# A helical minibinder against a helix-turn-helix regulator

Our target was a helix-turn-helix transcriptional regulator from Comamonadaceae, or possibly one domain of it, with this sequence: MERTFSTSEEPTPEERAASSFRMLEAACREAGHFITGDGRVTDEAVAGLLGIAKDTLANWRAEGKGPRHYRIGIKGGRVTYRLDDLARWIESTRDDGPC

Our starting point was this 72-residue minibinder: SPEEEADKEAVRKFIISALLAILEFYSNGNRELYRRALEIQRKAMEEIKRSKKPREVVRKYSRKIREVEAEQ

Backbone model:
């Protein structure tokens, strides 16, 4: 039972976000979700990763509570998400821990 | 209503917390804990869908996630 201390062992928030990004990317590939060249995925993919319904994710968008999103098209077209934005959004609540 | 907003907030925070734990277990190679956390998340989301008191369900499953994390 040896006590040691090190202040450089803990990952920074940016390092955690980068790790989360790679894990989200891997999860998308395993699930067969298409990822664009700039790291974007559909709202279906994001809902699946989070384990929620698409309508729940849409409500989060409307309330300004969800990850940053981008719209394609004129008539409020399809929604896309960047995986790096998703990773940062997930990490932004890290300090709260499990409820 | 304020009650519904509190329920939604609690569920959202749980989803994010559970996902972070799952990703951490996966990245650390803790396959057993990863699988257990996935099962806890799956059960939690199913129960939340049918519950009239989602915050109680969230508290229940948040404890389960913390217990798994404590084994790490």
């Amino acid at each position: 039972m040896e006590r040691t201390f090190s202040t450089s062992e803990e990952p920074t928030p940016e390092e955690r976000a980068a790790s989360s990004f790679r894990m989200l990317e891997a999860a998308c590939r395993e699930a067969g979700h298409f990822i664009t060249g700039d790291g974007r995925v559909t709202d279906e993919a994001v809902a699946g990763l989070l384990g929620i319904a698409k309508d729940t994710l849409a409500n989060w968008r409307a309330e300004g509570k969800g990850p940053r999103h981008y719209r394609i098209g004129i008539k409020g077209g399809r929604v896309t998400y960047r995986l790096d934005d998703l990773a940062r959004w997930i990490e932004s609540t890290r300090d709260d821990g499990p409820c | 209503s304020p009650e519904e907003e509190a329920d939604k907030e609690a569920v959202r925070k749980f989803i994010i917390s559970a996902l972070l734990a799952i990703l951490e277990f996966y990245s650390n190679g803790n396959r057993e804990l990863y699988r257990r956390a996935l099962e806890i998340q799956r059960k939690a989301m199913e129960e939340i869908k049918r519950s009239k008191k989602p915050r109680e369900v969230v508290r229940k499953y948040s404890r389960k996630i913390r217990e798994v994390e404590a084994e790490q």

All the structures and binding effects you will meet here came from evaluating computer-generated interfaces, and none was measured.

Let us begin with the site. The target offered a largely hydrophobic face, formed by M23, L50, I52, W60, W89 and I90, with charged residues such as E63, K65 and D96 around it. The binder laid its first helix across this face, presenting I15, I16, L19, L20 and L23, while its K8 and K13 formed salt bridges with the target's E63 and D96. Each candidate was made from the best design so far, the incumbent, and compared with it.

## Helix 1 on the hydrophobic face

We started with L19V, in the binder's first helix. With this substitution, the binder was predicted to bind about equally well. The leucine had rested on the target's I90, and the shorter valine rested on the target's L50 instead. Apparently one hydrophobic contact could stand in for the other. The starting design remained the incumbent.

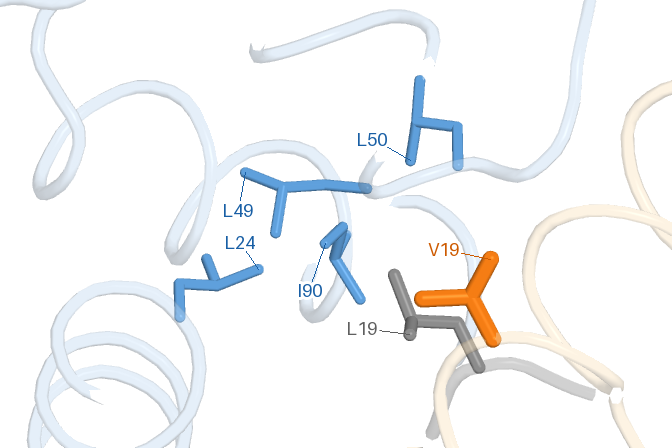
L19V near the target's L24, L49, L50 and I90, with the old side chain gray, the new one orange and the target's residues blue. The close-ups each come from a single predicted structure, whose polar contacts are dashed; the discussion ignores those that don't recur across predictions.

The R12W variant, in the same helix, was also about level with the incumbent in predicted binding. The arginine had lain against the target's W60 and K65, putting like charges close together. Tryptophan kept both contacts without that repulsion, but the pose shifted. The binder's L19, L23 and R42 found new partners while its I15, L20 and L23 lost old ones. Gains and losses may have cancelled, and R12 stayed.

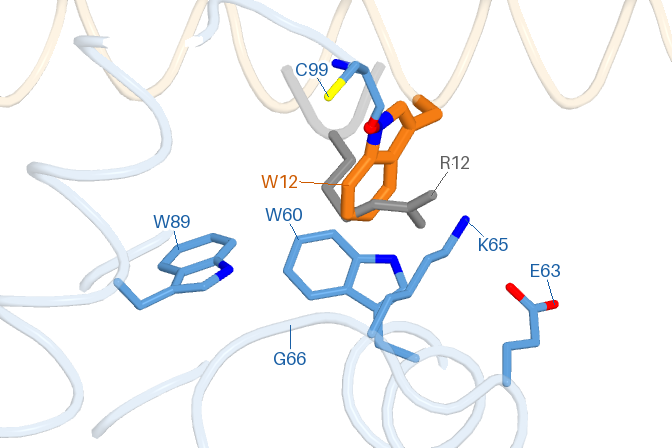
R12W beside the target's W60, E63, K65 and W89.

## The turn at L50 and the target's tail

In the binder's second helix, Q41R greatly increased predicted affinity. The glutamine had only grazed the target's L50. Arginine hydrogen-bonded to the backbone of the target's L49 and L50 and packed against L50 and G51. Notice that a target helix ends here. Such ends expose carbonyl oxygens and carry a partial negative charge, so a long, positive hydrogen-bond donor was plausibly a close match. The binder's Y26 also picked up the target's E30. This candidate became the incumbent.

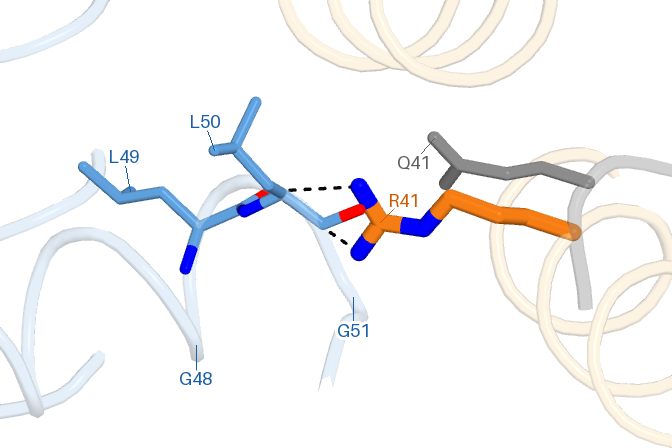
Q41R at the target's G48, L49, L50 and G51.

For S17F, back in helix 1, the model expected binding to rise. The serine had made no lasting contact, whereas phenylalanine reached G97 and P98 in the target's C-terminal tail. Aromatic rings pack well against proline, and this one may have helped settle the tail: the binder's K13 and F14 now met P98 too, and K13 gained a salt bridge to the target's D95. The binder's E9 no longer sat near the like-charged D96 of the target, though its I16 lost the target's T93. The incumbent now carried Q41R/S17F.

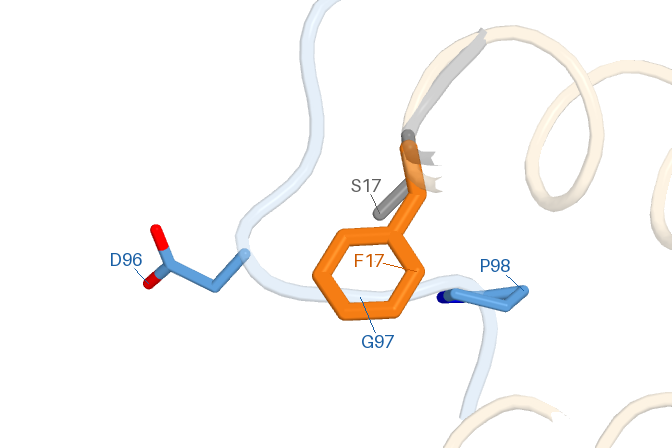
S17F alongside the target's D96, G97 and P98.

## Helix 3 and the neighbors of the tail

When K64L was made in the binder's third helix, predicted binding stayed about the same. Neither lysine nor leucine had a persistent partner on the target, so the substitution was not kept. The binder's I16 did regain the target's T93, but that contact reappeared in candidates with very different outcomes and told us little.

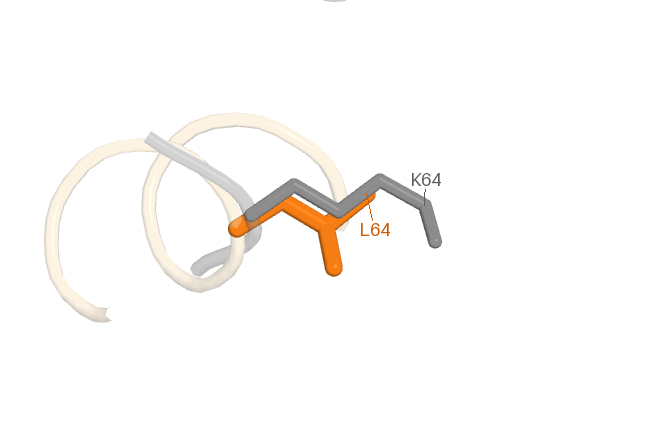
K64L, with no target residue close enough to be drawn.

The R59Q variant, also in helix 3, was essentially no different from the incumbent in modelled binding. Both side chains leaned on the target's terminal C99, a contact that apparently needed no positive charge. The binder's R41 lost its packing on the target's L50 and G51 but kept its hydrogen bonds, a hint that those bonds mattered more. The incumbent stood.

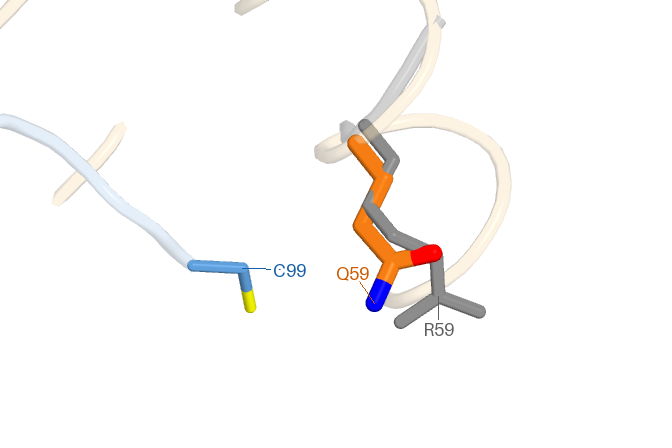
R59Q next to the target's C99.

In helix 1, F14S sharply decreased predicted affinity and was dropped. The phenylalanine had packed on the target's P98, and serine held on to nothing. The binder's V58 lost P98 as well, its K13 lost the bridge to the target's D95, and its R41 came off the target's G51. The ring may have supported the binder's own helical packing as well as the surface that received the tail.

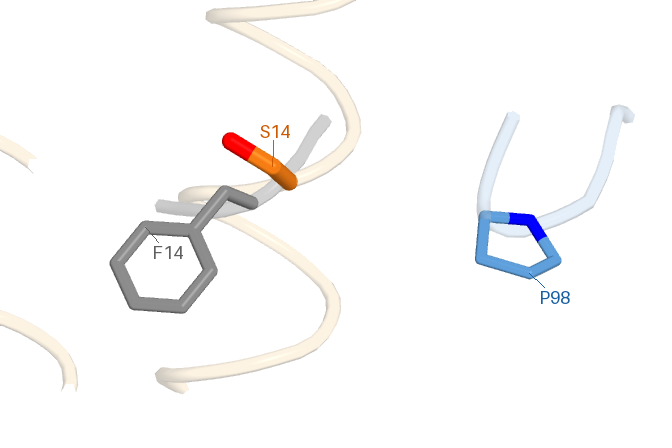
F14S near the target's P98.

## Charged side chains across the interface

For R41E, in helix 2, the model expected binding to fall steeply, and it could not place the binder with confidence. That left no reliable new contacts to inspect. Still, glutamate cannot donate the hydrogen bonds that arginine had made to the backbone of the target's L49 and L50, and its negative charge would probably be unwelcome at that helix end. R41 stayed.

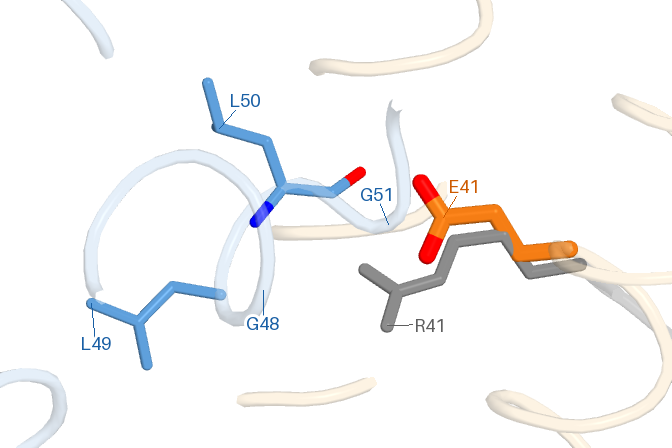
R41E with the target's G48, L49, L50 and G51.

Then R12W came up again, now on the Q41R/S17F incumbent, and this time the binder was predicted to bind far worse. Tryptophan kept the target's W60 and K65 and added G66 and W89. But the binder's K8 lost its salt bridge to the target's E63, and its K13 lost the target's D95 and P98. Perhaps the starting design could shift to accommodate the bulky ring, while one anchored at more points could not. We kept R12, having seen that a substitution's effect could depend on its background.

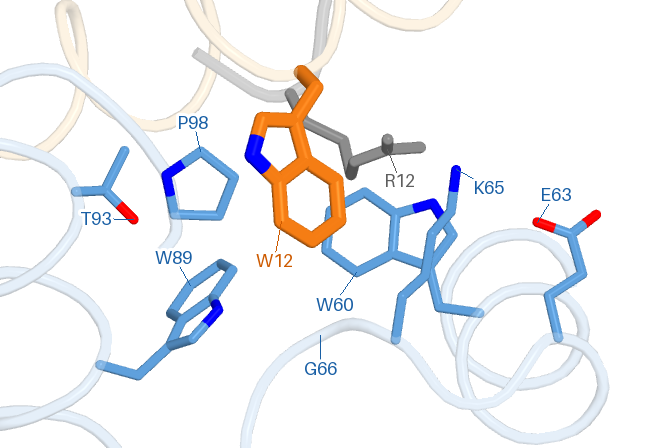
R12W among the target's W60, E63, K65, G66 and W89.

The R66L variant, in helix 3, was a weaker predicted binder than the incumbent and was set aside. The arginine had only brushed the target's tail, from D96 to C99, and leucine made no stable contact. Meanwhile the binder's K13 and F14 lost the target's P98, and K13 lost the target's D95. A positive charge near this acidic tail may have helped even without close packing.

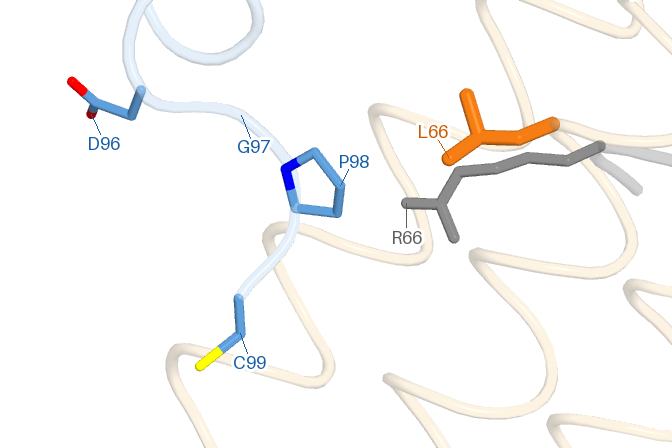
R66L near the target's D96, G97, P98 and C99.

Back in helix 1, R12L left predicted affinity about unchanged, so it was not adopted. Leucine kept the target's W60, left K65 and its like charge behind, and reached W89 and T93. The binder's I16 gained the target's T93 and R94, while its R41 lost packing on the target's L50. The binder's K13 and F14 also lost the target's P98, so that loss alone could not explain the earlier drops. Position 12 seemed to tolerate a flexible or modest side chain here more readily than a large, rigid one.

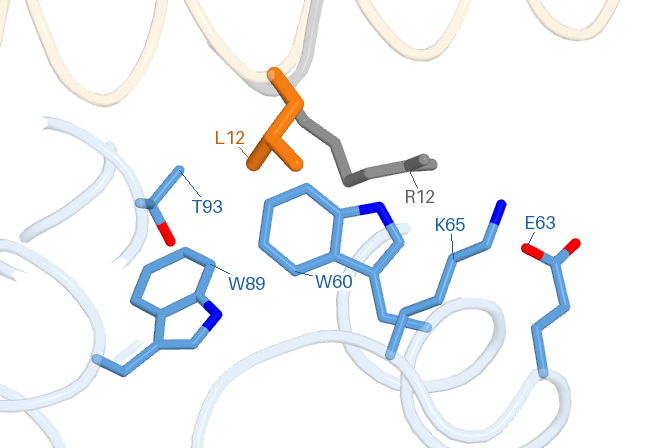
R12L beside the target's W60, K65, W89 and T93.

## The patch around the target's E30

For Y26E, near the end of the binder's first helix, the model expected binding roughly to hold. The tyrosine had packed on the target's A26 and E30 and hydrogen-bonded to E30. Glutamate made only glancing contact with the target's A27 and E30, and the binder's K13, F14 and V58 lost the target's P98. The contacts did not explain why this cost so little, though the tyrosine's hydrogen bond was evidently dispensable. The incumbent was unchanged.

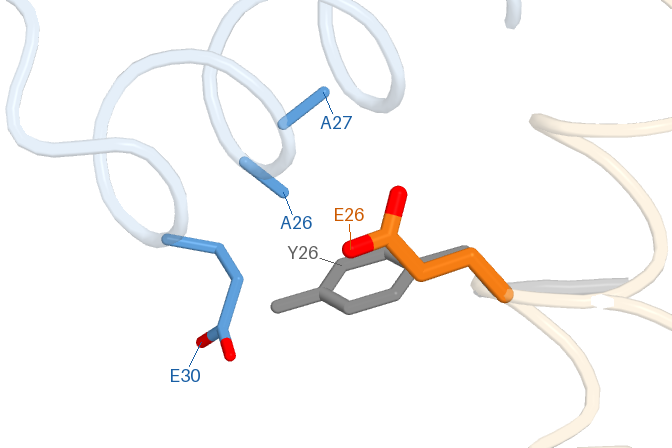
Y26E at the target's A26, A27 and E30.

With Y26L, the binder was predicted to bind better. Leucine gave up the same hydrogen bond but packed on the target's A26, A27 and E30. In the binder's second helix, R31 now formed a salt bridge with that E30 and Y34 packed against it, although the binder's K13 lost the target's D95. A compact hydrophobic side chain probably suited the alanines and left the glutamate free for other partners. The incumbent became Q41R/S17F/Y26L.

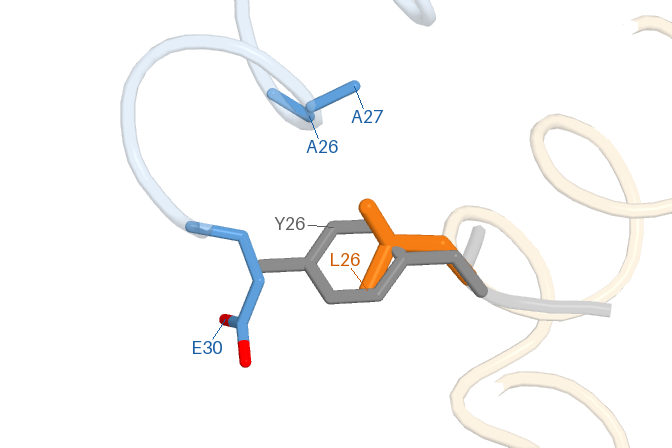
Y26L against the target's A26, A27 and E30.

## The helix end and the hydrophobic center

The R41K variant was weaker than this incumbent in predicted binding and was not retained. Lysine preserved the charge and a hydrogen bond to the backbone of the target's L50, but lost the bond to L49 and the packing on L50 and G51. The binder's K8 also lost the target's E63, and its S62 the target's P98. Charge alone seemed insufficient: arginine's broad guanidinium group can span neighboring carbonyls more readily than lysine's amine.

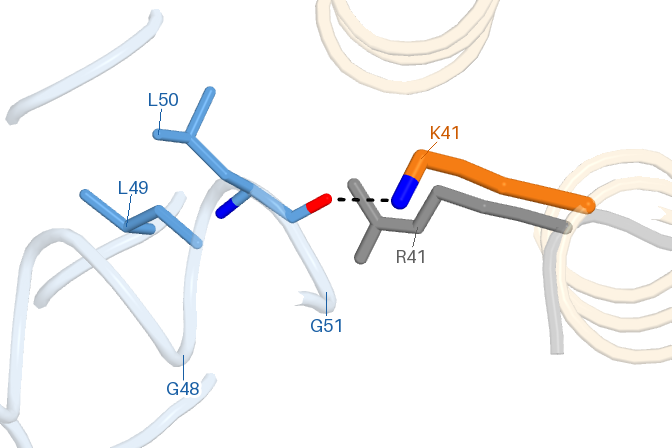
R41K at the target's G48, L49, L50 and G51.

In the middle of the binder's first helix, L20P decreased predicted affinity. Leucine had packed on the target's I90 and R94. Proline kept only R94, which the binder's I16 now touched too. Besides giving up a hydrophobic contact, proline lacks a backbone amide hydrogen and probably strained the helix. L20 stayed.

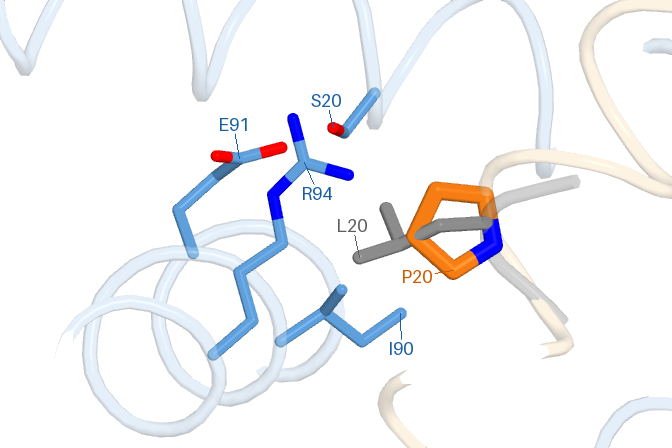
L20P near the target's S20, I90, E91 and R94.

For L19N, next door, the model expected binding to fall a long way and found no trustworthy binding arrangement, so the incumbent stood. By now the leucine only lightly touched the target's L49, L50 and I90, but those surroundings were nonpolar. Valine had been tolerated here in the starting design, whereas asparagine would probably have buried a polar amide without partners, and it is also a poor helix former.

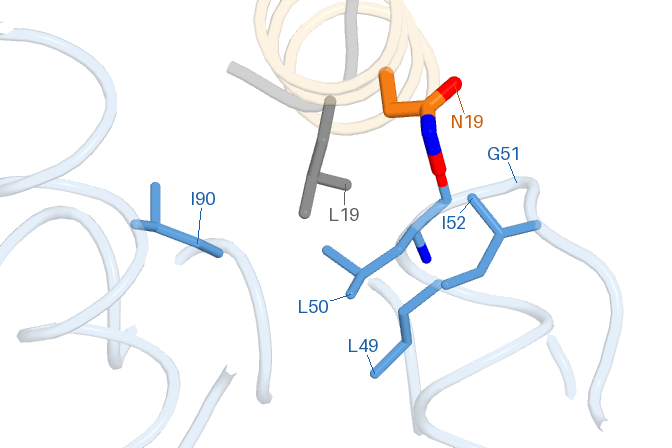
L19N among the target's L49, L50, I52 and I90.

## What this target wants

The best design was Q41R/S17F/Y26L, with a confidently modelled interface and far better predicted binding than the start: SPEEEADKEAVRKFIIFALLAILEFLSNGNRELYRRALEIRRKAMEEIKRSKKPREVVRKYSRKIREVEAEQ

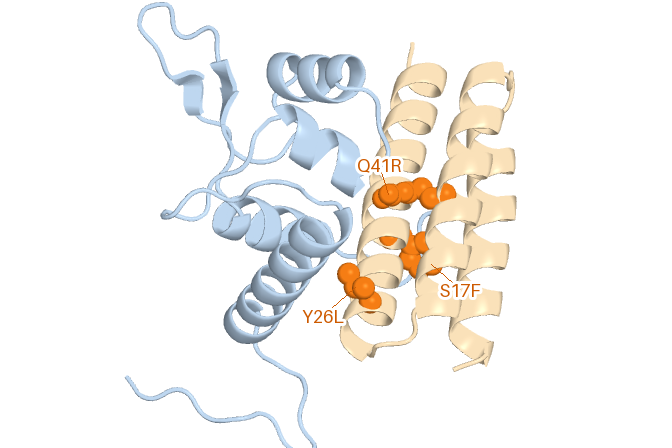
The whole final complex, with the target pale blue, the binder pale orange and the side chains of Q41R/S17F/Y26L as orange spheres.

So what did the predictions favor? They favored an unbroken first helix, with the binder's I15, I16, L20 and L23 covering the target's hydrophobic face and a nonpolar side chain at binder position 19. The largest gain came from arginine at binder position 41, hydrogen-bonding to the backbone of the target's L49 and L50. By the target's tail, they favored phenylalanine over serine at binder positions 14 and 17, and arginine over leaving leucine at 66. At binder position 26 they favored leucine against the target's alanines, with the binder's R31 pairing with the target's E30.

They argued against glutamate or even lysine at binder position 41, asparagine at 19, proline at 20 and, once R41 and F17 were in place, tryptophan at 12. The substitutions tried at binder positions 59 and 64 made little predicted difference.